Side-chain changes in an antibody Fv modelled against antibiotic biosynthesis monooxygenase

The target is a bacterial antibiotic biosynthesis monooxygenase. The site spans helices, loops and a few strand positions, and it mixes hydrophobic side chains with charged ones.

Target sequence: MDLIVVLTAKDTGNAAVLRELLATQATLSRKEPGCIRFEIFESQTAPGTFIVVERWQSQEALDVHRKAEAITTVYIPKILPLVERTLHVCTVLPGT

Starting Fv sequence: VH: QVQLVQSGAEVKKPGASVKVSCKASGYTFTDDVMHWVRQAPGQGLEWMGYILPEHGVAKYHQNFKDRVTMTRDTSISTAYMELSRLRSDDTAVYYCARIGVRFEGGDDGQYWGQGTTVTVSS VL: DIVMSQSPSSLSASVGDRVTITCKSSQSVYDPEFEDPLLAWYQQKPGKSPKLLIYWASTRASGVPDRFSGSGSGTDFTLTISSLQPEDFATYYCQQLYSDYTFGQGTKLEIK

The predicted pose of the binder on its target:
């Protein structure tokens, strides 16, 4: 299960806070069963834009993640209010 | 055990400001979001905003954005809500609260302060 | 802003009755990333702070009796009390946690 999440700060002055919050979310998410990949990139060309690249072993692992500590204590209450978000549920292109 | 202890009742005149404090204990103050909610006499609950105590970043409901400031002092585990340019319809009980979405197997409790009565009268 | 509208505003009922309280949001509180709605229910008794009953629209908080249940999706949500007890007479609020954390206006449940 592959996800790409684009997060754009509503106020670019919050970029430093978002870096810390996203680092915490990544740490918690990587400890979850079935988390294969959880990486966060900060755009060097679009200030305050972060790209989250996720891979989960199964739909069940992703369903558990959606209500886990990273989501309920960090993402929903602390990150989402500061950003505009675009979610992409992805399929890896064959041969890549 | 988790406790949120608020400052005492206030009586204010229209046009003044009030600053309510909320001292947290029984958990790591910087780990959780602190919300402020008010309730006018005989009325429902009104969410005012929150603060992230670790970073000091706040979000306010648009109805309060021009008049409210939420701050904290992490050295004494205390959050503050200041409301300026008070009107008579700001008369309410003001609560601090540790509320929000919870996860399975974690602490799903909510904790509310005892409330601070603010009366705005001429 | 997401406006939360509760119905009814007040309700009289007897011990043992089944009670249903509804909450309607002005826009969806569903997020496709999470599947379950970010919707909570609270009980408040006079002179007391609110108590969480339900979160994620249907999950009971710790220590909340089985007679309380929540359901719904999209914009329409229900709190059901399957058999009223004397301690259930209170005011009930829904709250969306999707943005602005707004509450419904409340439903007062009174003894008949």
């Amino acid at each position: 299960m592959d996800l790409i999440v684009v997060l754009t700060a509503k106020d670019t002055g919050n970029a430093a806070v978002l870096r810390e919050l996203l680092a915490t979310q990544a740490t918690l998410s990587r400890k979850e069963p079935g988390c294969i990949r959880f990486e966060i990139f900060e755009s060097q060309t679009a200030p305050g834009t972060f790209i989250v690249v996720e891979r989960w072993q199964s739909q069940e692992a992703l369903d558990v993640h959606r209500k886990a500590e990273a989501i309920t204590t960090v993402y929903i209450p602390k990150i989402l209010p500061l950003v505009e978000r675009t979610l992409h549920v992805c399929t890896v292109l064959p041969g890549t | 055990q988790v406790q949120l202890v608020q400052s005492g009742a206030e009586v204010k005149k229209p046009g003044a400001s009030v600053k309510v404090s909320c001292k947290a204990s029984g958990y790591t103050f910087t780990d959780d979001v602190m919300h402020w909610v008010r309730q006018a006499p005989g009325q429902g609950l009104e969410w005012m905003g929150y603060i992230l105590p670790e970073h000091g970043v706040a979000k306010y409901h648009q109805n309060f954005k021009d008049r409210v400031t939420m701050t904290r002092d992490t050295s004494i585990s205390t959050a503050y809500m200041e409301l300026s340019r008070l009107r008579s319809d700001d008369t309410a009980v003001y609560y601090c609260a540790r509320i929000g979405v919870r996860f399975e197997g974690g602490d799903d409790g909510q904790y509310w302060g005892q409330g601070t009565t603010v009366t705005v009268s001429s | 802003d997401i406006v939360m509208s509760q119905s009814p505003s007040s309700l009289s009922a007897s011990v043992g009755d089944r009670v249903t309280i509804t909450c309607k949001s002005s826009q969806s509180v569903y997020d496709p990333e999470f599947e379950d709605p970010l919707l909570a229910w609270y009980q408040q008794k006079p002179g007391k702070s609110p108590k969480l009953l339900i979160y994620w629209a249907s999950t009971r908080a710790s220590g909340v009796p089985d007679r309380f249940s929540g359901s719904g999706s999209g914009t329409d949500f229900t709190l059901t009390i399957s058999s009223l007890q004397p301690e259930d007479f209170a005011t009930y609020y829904c709250q969306q946690l999707y943005s602005d954390y707004t509450f419904g206006q409340g439903t007062k449940l009174e003894i008949k």

Numbering is sequential along each chain and follows no antibody scheme. Binder residues are labelled VH or VL. At the start, VH lies against target Val17, Glu20 and Leu21 and parts of the stretch from Ala68 to Pro81. VL meets target Ile71, Tyr75, Ile76, Leu80 and Leu87, along with the basic Arg66, Lys67 and Arg85. All structures and effects on binding here come from a prediction model, and none is measured in a laboratory.

The first variant changes VH Tyr50 to Asn in CDR-H2, where the tyrosine rests against target Pro81. The change is predicted to be harmless, though it brings no gain. Asparagine makes no lasting contact with the target, which suggests that the ring's contact with the proline contributes little. The starting design remains the current lead.

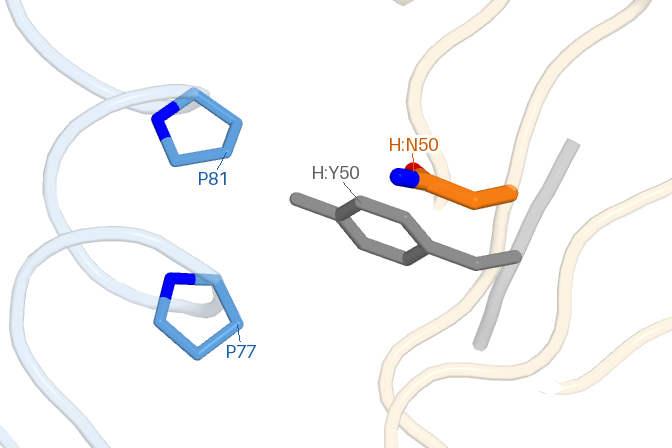
VH Tyr50 to Asn beside target Pro77 and Pro81, with the old side chain in gray, the new one in orange and target residues in blue. In every panel, a dashed line is a polar contact in that particular model; the text follows the consensus of the predictions, so the two can differ.

The next variant combines VL Glu33 to Arg, VL Phe34 to Tyr and VL Tyr101 to Arg. The glutamate forms a salt bridge with target Arg85, hydrogen-bonds to Tyr75 and has a backbone hydrogen bond with Arg66. The phenylalanine sits among target Ile71, Tyr75, Ile76 and Leu80, while the CDR-L3 tyrosine only grazes Ile76 and Pro77. Computed binding goes down, and the variant is dropped. The model cannot place it reliably, so its contacts are unknown. An arginine facing target Arg85 could turn attraction into repulsion, but the three effects cannot be separated.

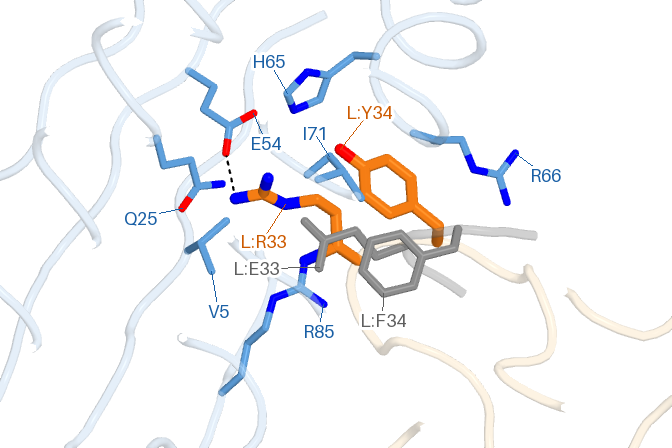
VL Glu33 to Arg and VL Phe34 to Tyr, with target Val5, Gln25, Glu54, His65, Arg66, Ile71 and Arg85.

VH Val57 to Tyr, VH Phe103 to Leu and VL Glu35 to Arg come together. In the current lead, the valine touches target Val17, and the phenylalanine lies over Ala68, Glu69, Thr72 and Thr73. The glutamate pairs with target Arg66, close to the acidic Asp63. Predicted affinity falls sharply, and none of the changes is kept. There is no trustworthy bound arrangement to inspect. Charge reversal beside target Arg66 is a plausible cause, although either VH change may share in the loss.

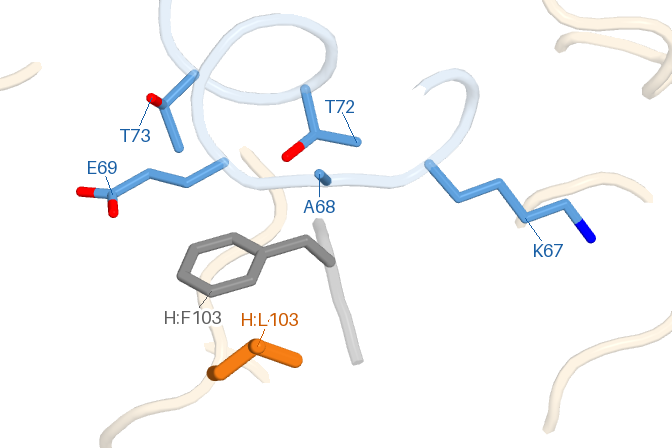
VH Phe103 to Leu, overlaid on the current lead's pose, with target Lys67, Ala68, Glu69, Thr72 and Thr73.

Another variant changes VH Phe103 to Tyr, VL Phe34 to Ile and VL Glu35 to Asp. The old residues contact, respectively, the surface around target Thr72, the hydrophobic patch around Ile76, and Arg66. This combination underperforms in silico and is set aside. The tyrosine now leans on target Lys67, the isoleucine reaches only Ile76, and the aspartate keeps the Arg66 salt bridge. Nearby, VL Glu33 gains contacts with target His65 and Ile71 but loses its bonds to Tyr75 and Arg85. Poorer coverage of the patch and a rearranged CDR-L1 may together explain the result.

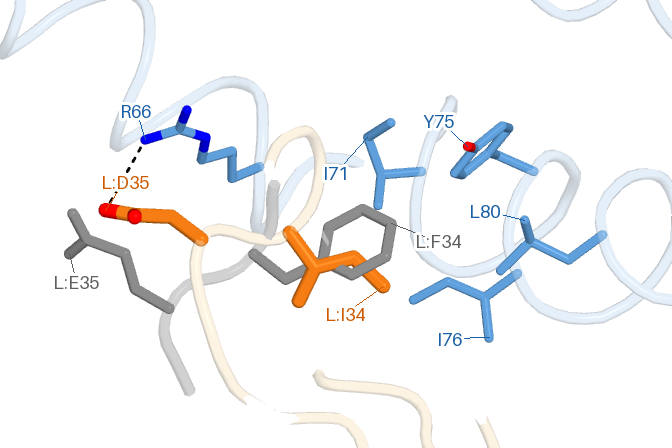
VL Phe34 to Ile and VL Glu35 to Asp, with target Arg66, Ile71, Tyr75, Ile76 and Leu80.

VH Leu52 to Met is tried alone, at a CDR-H2 position that lies against target Lys78. The modelled interaction gets stronger. Methionine keeps that contact and also reaches target Leu82, probably because its longer, flexible side chain extends to nonpolar surface that the branched leucine misses. This variant becomes the current lead.

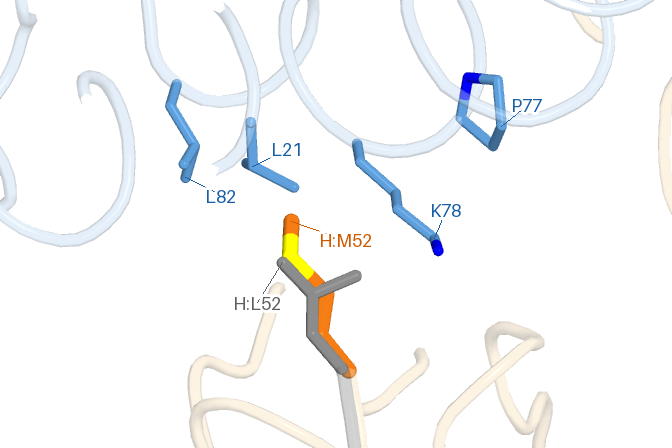
VH Leu52 to Met, with target Leu21, Pro77, Lys78 and Leu82.

Next come VH His55 to Phe, VL Pro32 to Glu and VL Pro37 to Ser. The histidine touches target Val17 and Leu21 and hydrogen-bonds to Glu20. VL Pro32 just brushes target Leu87, and VL Pro37 has no regular partner. Predicted affinity rises, and all three changes enter the current lead. Phenylalanine gives up the hydrogen bond and lies against target Val17, Glu20 and Leu21, while the new VL residues add no contacts. VL Glu35 gains packing against target Arg66, and VL Leu38 loses its contact with Ile76. A nonpolar ring may suit this helix face better, but removing two prolines could also let CDR-L1 settle differently.

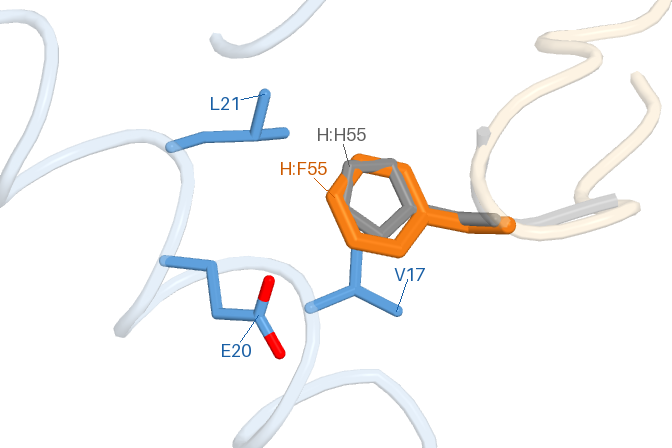
VH His55 to Phe, with target Val17, Glu20 and Leu21.

VL Glu33 to Asp shortens a side chain by one carbon and keeps its charge. The glutamate bonds to target Arg66, Tyr75 and Arg85, rests against Tyr75 and Leu87, and sits near the like-charged Glu54. The change is predicted to be harmful, so the glutamate stays. Aspartate retains the Arg85 salt bridge, the backbone bond with Arg66 and the Leu87 contact, but loses both packing and hydrogen bonding with Tyr75. Reach appears to matter here as well as charge.

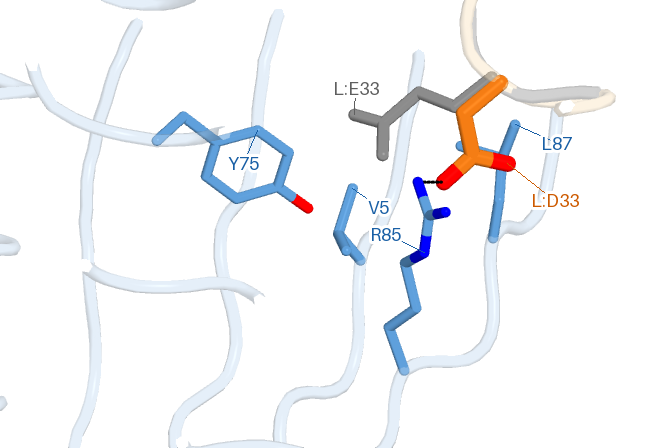
VL Glu33 to Asp, with target Val5, Tyr75, Arg85 and Leu87.

The following variant carries VH Ala58 to Thr, VL Leu39 to Phe and VL Asp100 to Gly, in CDR-H2, CDR-L1 and CDR-L3. None of the old residues touches the target consistently. The variant outperforms the current lead in silico and replaces it. The new residues make no steady contact either, so direct contacts do not explain the gain. An effect on loop shape is possible, but cannot be assigned to any one change.

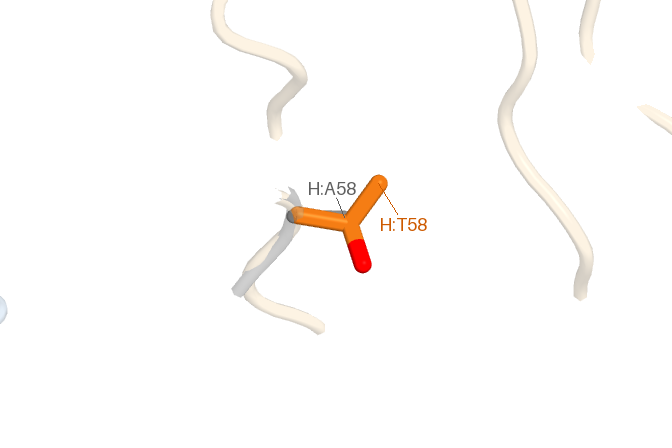
VH Ala58 to Thr, with no target residue close enough to be drawn.

VH Val33 to Asp, VH Met52 to Trp and VL Glu32 to Trp are tried together. The valine lies against target Pro77 and Lys78, the methionine against Lys78 and Leu82, and the glutamate skims Leu87. Computed binding goes down steeply, and the current lead stands. The model finds no dependable placement for this variant. A charge against the proline could be costly, and tryptophan may be too bulky for the methionine's space, but neither idea is tested separately.

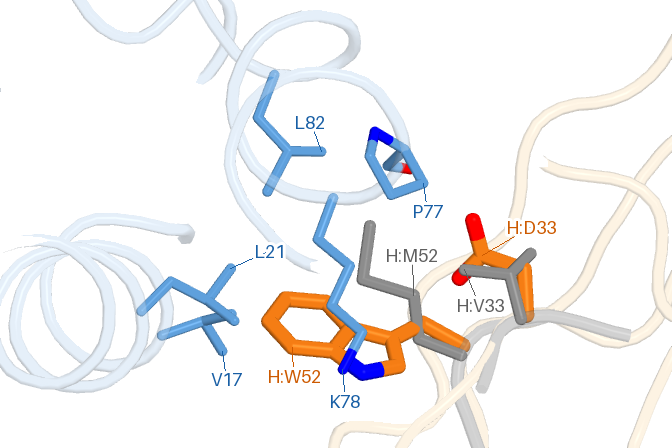
VH Met52 to Trp and VH Val33 to Asp, overlaid on the current lead's pose, with target Val17, Leu21, Pro77, Lys78 and Leu82.

A single change takes VL Asp36 to Gln. The aspartate lies against target Lys67 and forms a salt bridge with it. The modelled interaction gets much weaker, and the change is discarded. Neutral glutamine hardly touches the lysine, and VL Phe34 loses its contact with target Leu80. The charge pair therefore seems important, perhaps also for holding the neighboring ring in position.

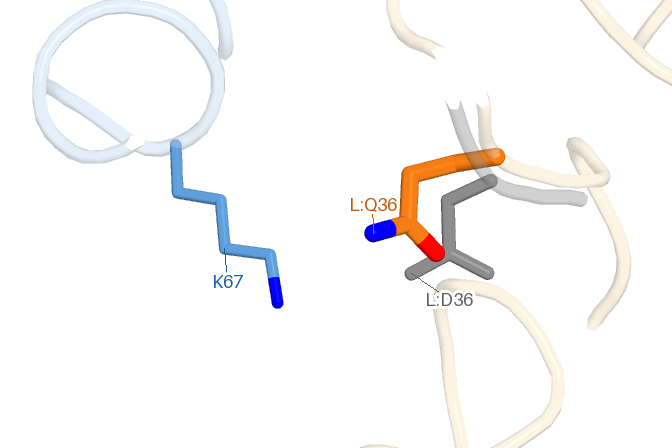
VL Asp36 to Gln, with target Lys67.

VL Asp36 to Gln then appears alongside VH Arg102 to Leu and VL Glu35 to Tyr. The two acids pair with target Lys67 and Arg66, while the CDR-H3 arginine only brushes Thr72 and Thr73. The set is predicted to be very harmful and is not kept. Tyrosine still rests against target Arg66, glutamine grazes Lys67 and leucine grazes Thr72, but both salt bridges are gone. VL Phe34 again loses target Leu80. Since the glutamine alone causes a large predicted loss, this says little about the other two changes.

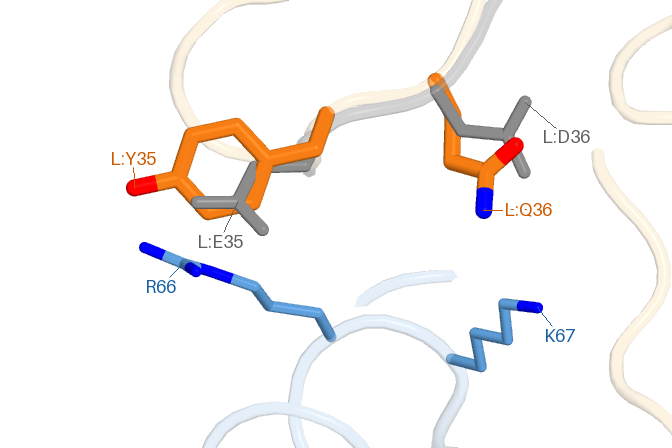
VL Glu35 to Tyr and VL Asp36 to Gln, with target Arg66 and Lys67.

The next variant makes VH Thr30 to Gln, VH Phe103 to Glu and VL Asp31 to Tyr. The threonine lightly touches target Lys78, and in the current lead the phenylalanine only skims Lys67, Ala68 and Thr72. The aspartate forms a salt bridge with target Arg85. Predicted affinity falls, leaving the current lead in place. Glutamine stays marginal, glutamate finds no steady partner, and tyrosine lies against target Leu80 and Arg85. That new packing may be a poor exchange for the salt bridge.

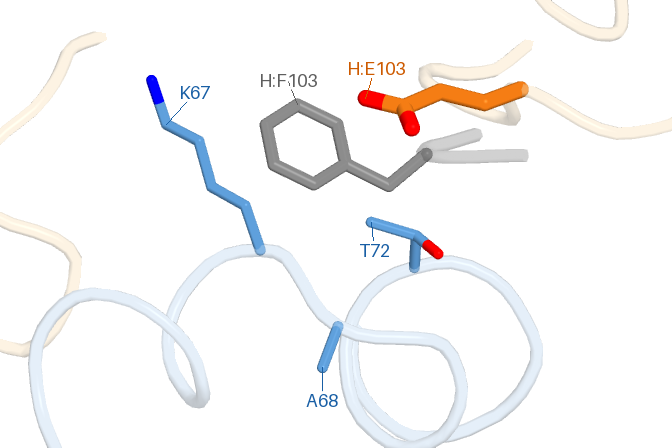
VH Phe103 to Glu within the combined variant, with target Lys67, Ala68 and Thr72.

VH Phe103 to Glu is now tried alone, replacing the same loosely held CDR-H3 ring. Computed binding is about unchanged, and the phenylalanine is retained. Glutamate makes only glancing contact with target Lys67 and Thr72, so the position seems tolerant in this design. The preceding loss more likely involves the other changes, with VL Asp31 to Tyr the stronger suspect.

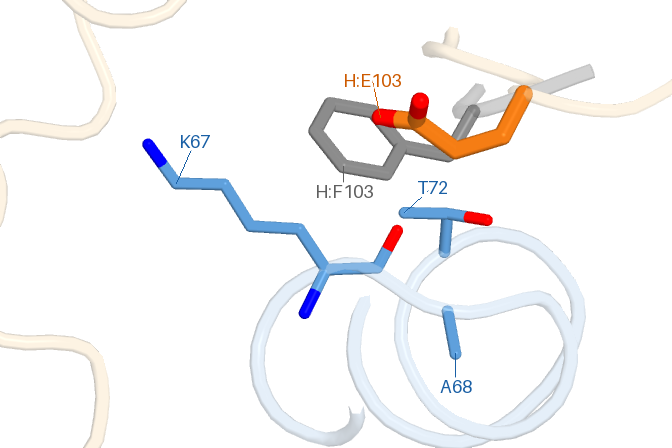
VH Phe103 to Glu alone, with target Lys67, Ala68 and Thr72.

VL Phe34 to Leu, VL Asp36 to Glu and VL Tyr101 to Phe follow. In the current lead, the phenylalanine touches target Arg66, Ile71, Tyr75, Ile76 and Leu80, the aspartate pairs with Lys67, and the tyrosine grazes Ile76 and Pro77. The variant underperforms by a wide margin in silico and is dropped. Leucine misses target Arg66 and Leu80, glutamate keeps the Lys67 salt bridge without the packing, and the new phenylalanine just reaches Pro81. The cause is not isolated, but the result suggests that CDR-L1 needs a particular shape as well as suitable chemistry.

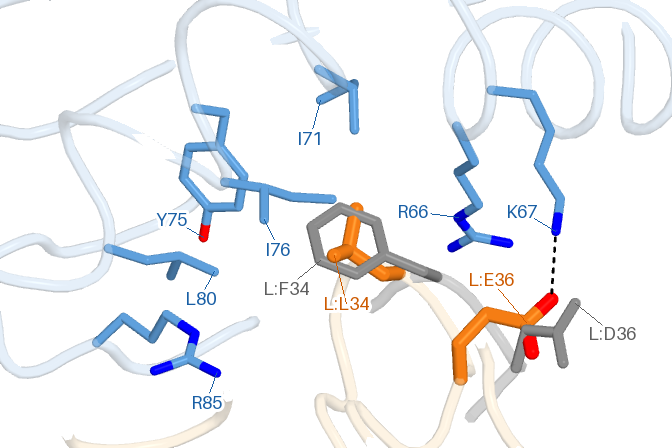
VL Phe34 to Leu and VL Asp36 to Glu, with target Arg66, Lys67, Ile71, Tyr75, Ile76, Leu80 and Arg85.

Another combination is VH Tyr50 to Gly, VL Asp36 to Ser and VL Leu38 to Arg. The tyrosine meets target Pro81, the aspartate pairs with Lys67, and the leucine is back against Ile76 in the current lead. The modelled interaction gets weaker, and the changes are not carried forward. Glycine and serine hold no lasting contacts, and the arginine sits near the like-charged target Arg85. VH Val33 also loses target Lys78, and VL Phe34 loses Leu80. The missing salt bridge and added repulsion are likely contributors, though the contacts do not explain why the loss is smaller than with VL Asp36 to Gln alone.

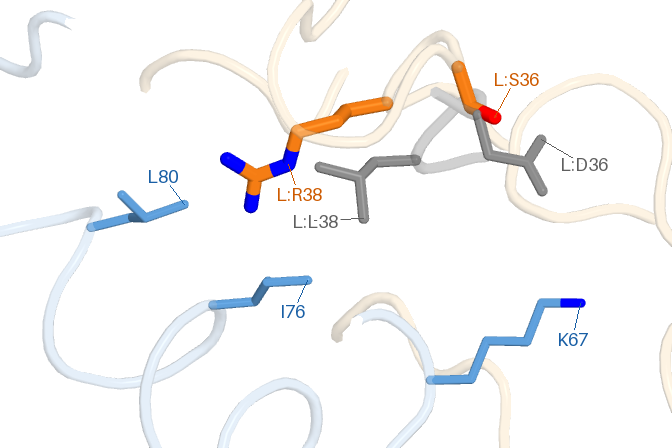
VL Leu38 to Arg and VL Asp36 to Ser, with target Lys67, Ile76 and Leu80.

The best design overall carries Leu52 to Met, His55 to Phe and Ala58 to Thr in VH, with Pro32 to Glu, Pro37 to Ser, Leu39 to Phe and Asp100 to Gly in VL. It far outperforms the starting design in silico, and its interface is predicted with confidence.

Final Fv sequence: VH: QVQLVQSGAEVKKPGASVKVSCKASGYTFTDDVMHWVRQAPGQGLEWMGYIMPEFGVTKYHQNFKDRVTMTRDTSISTAYMELSRLRSDDTAVYYCARIGVRFEGGDDGQYWGQGTTVTVSS VL: DIVMSQSPSSLSASVGDRVTITCKSSQSVYDEEFEDSLFAWYQQKPGKSPKLLIYWASTRASGVPDRFSGSGSGTDFTLTISSLQPEDFATYYCQQLYSGYTFGQGTKLEIK

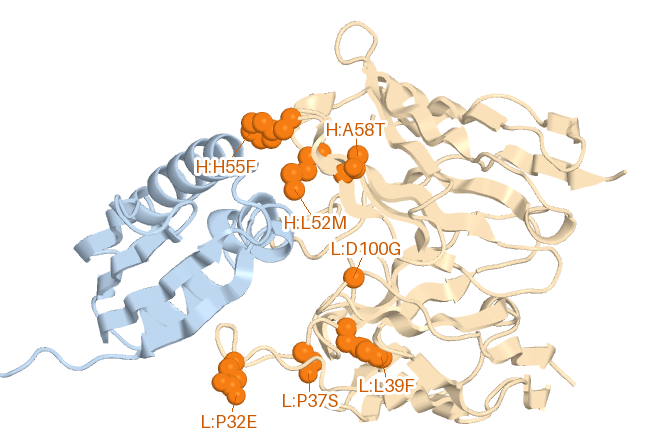
The whole final complex, with the target in pale blue, the binder in pale orange and side chains that differ from the start as orange spheres.

Against this target, the predictions favor an acidic CDR-L1 fitted closely to the basic residues of the site. The clearest evidence is for VL Asp36 against target Lys67, and for VL Glu33, which is long enough to engage target Tyr75 as well as Arg85. Combined variants also support keeping VL Asp31 for target Arg85, an acid at VL position 35 for target Arg66, and VL Phe34 across target Ile71, Tyr75, Ile76 and Leu80.

In VH, the predictions favor nonpolar packing, with a flexible Met52 reaching target Leu82 and, less certainly, Phe55 against target Val17 and Leu21 and Val33 against target Pro77. VH positions 50 and 103 each tolerate the one replacement tried alone. The predictions argue against neutralizing or reversing the CDR-L1 acids that form salt bridges, shrinking VL Phe34, and adding charge and bulk around target Pro77 and Lys78. Even a conservative change can lower computed binding while its salt bridge survives, so side-chain length and packing deserve as much attention as charge.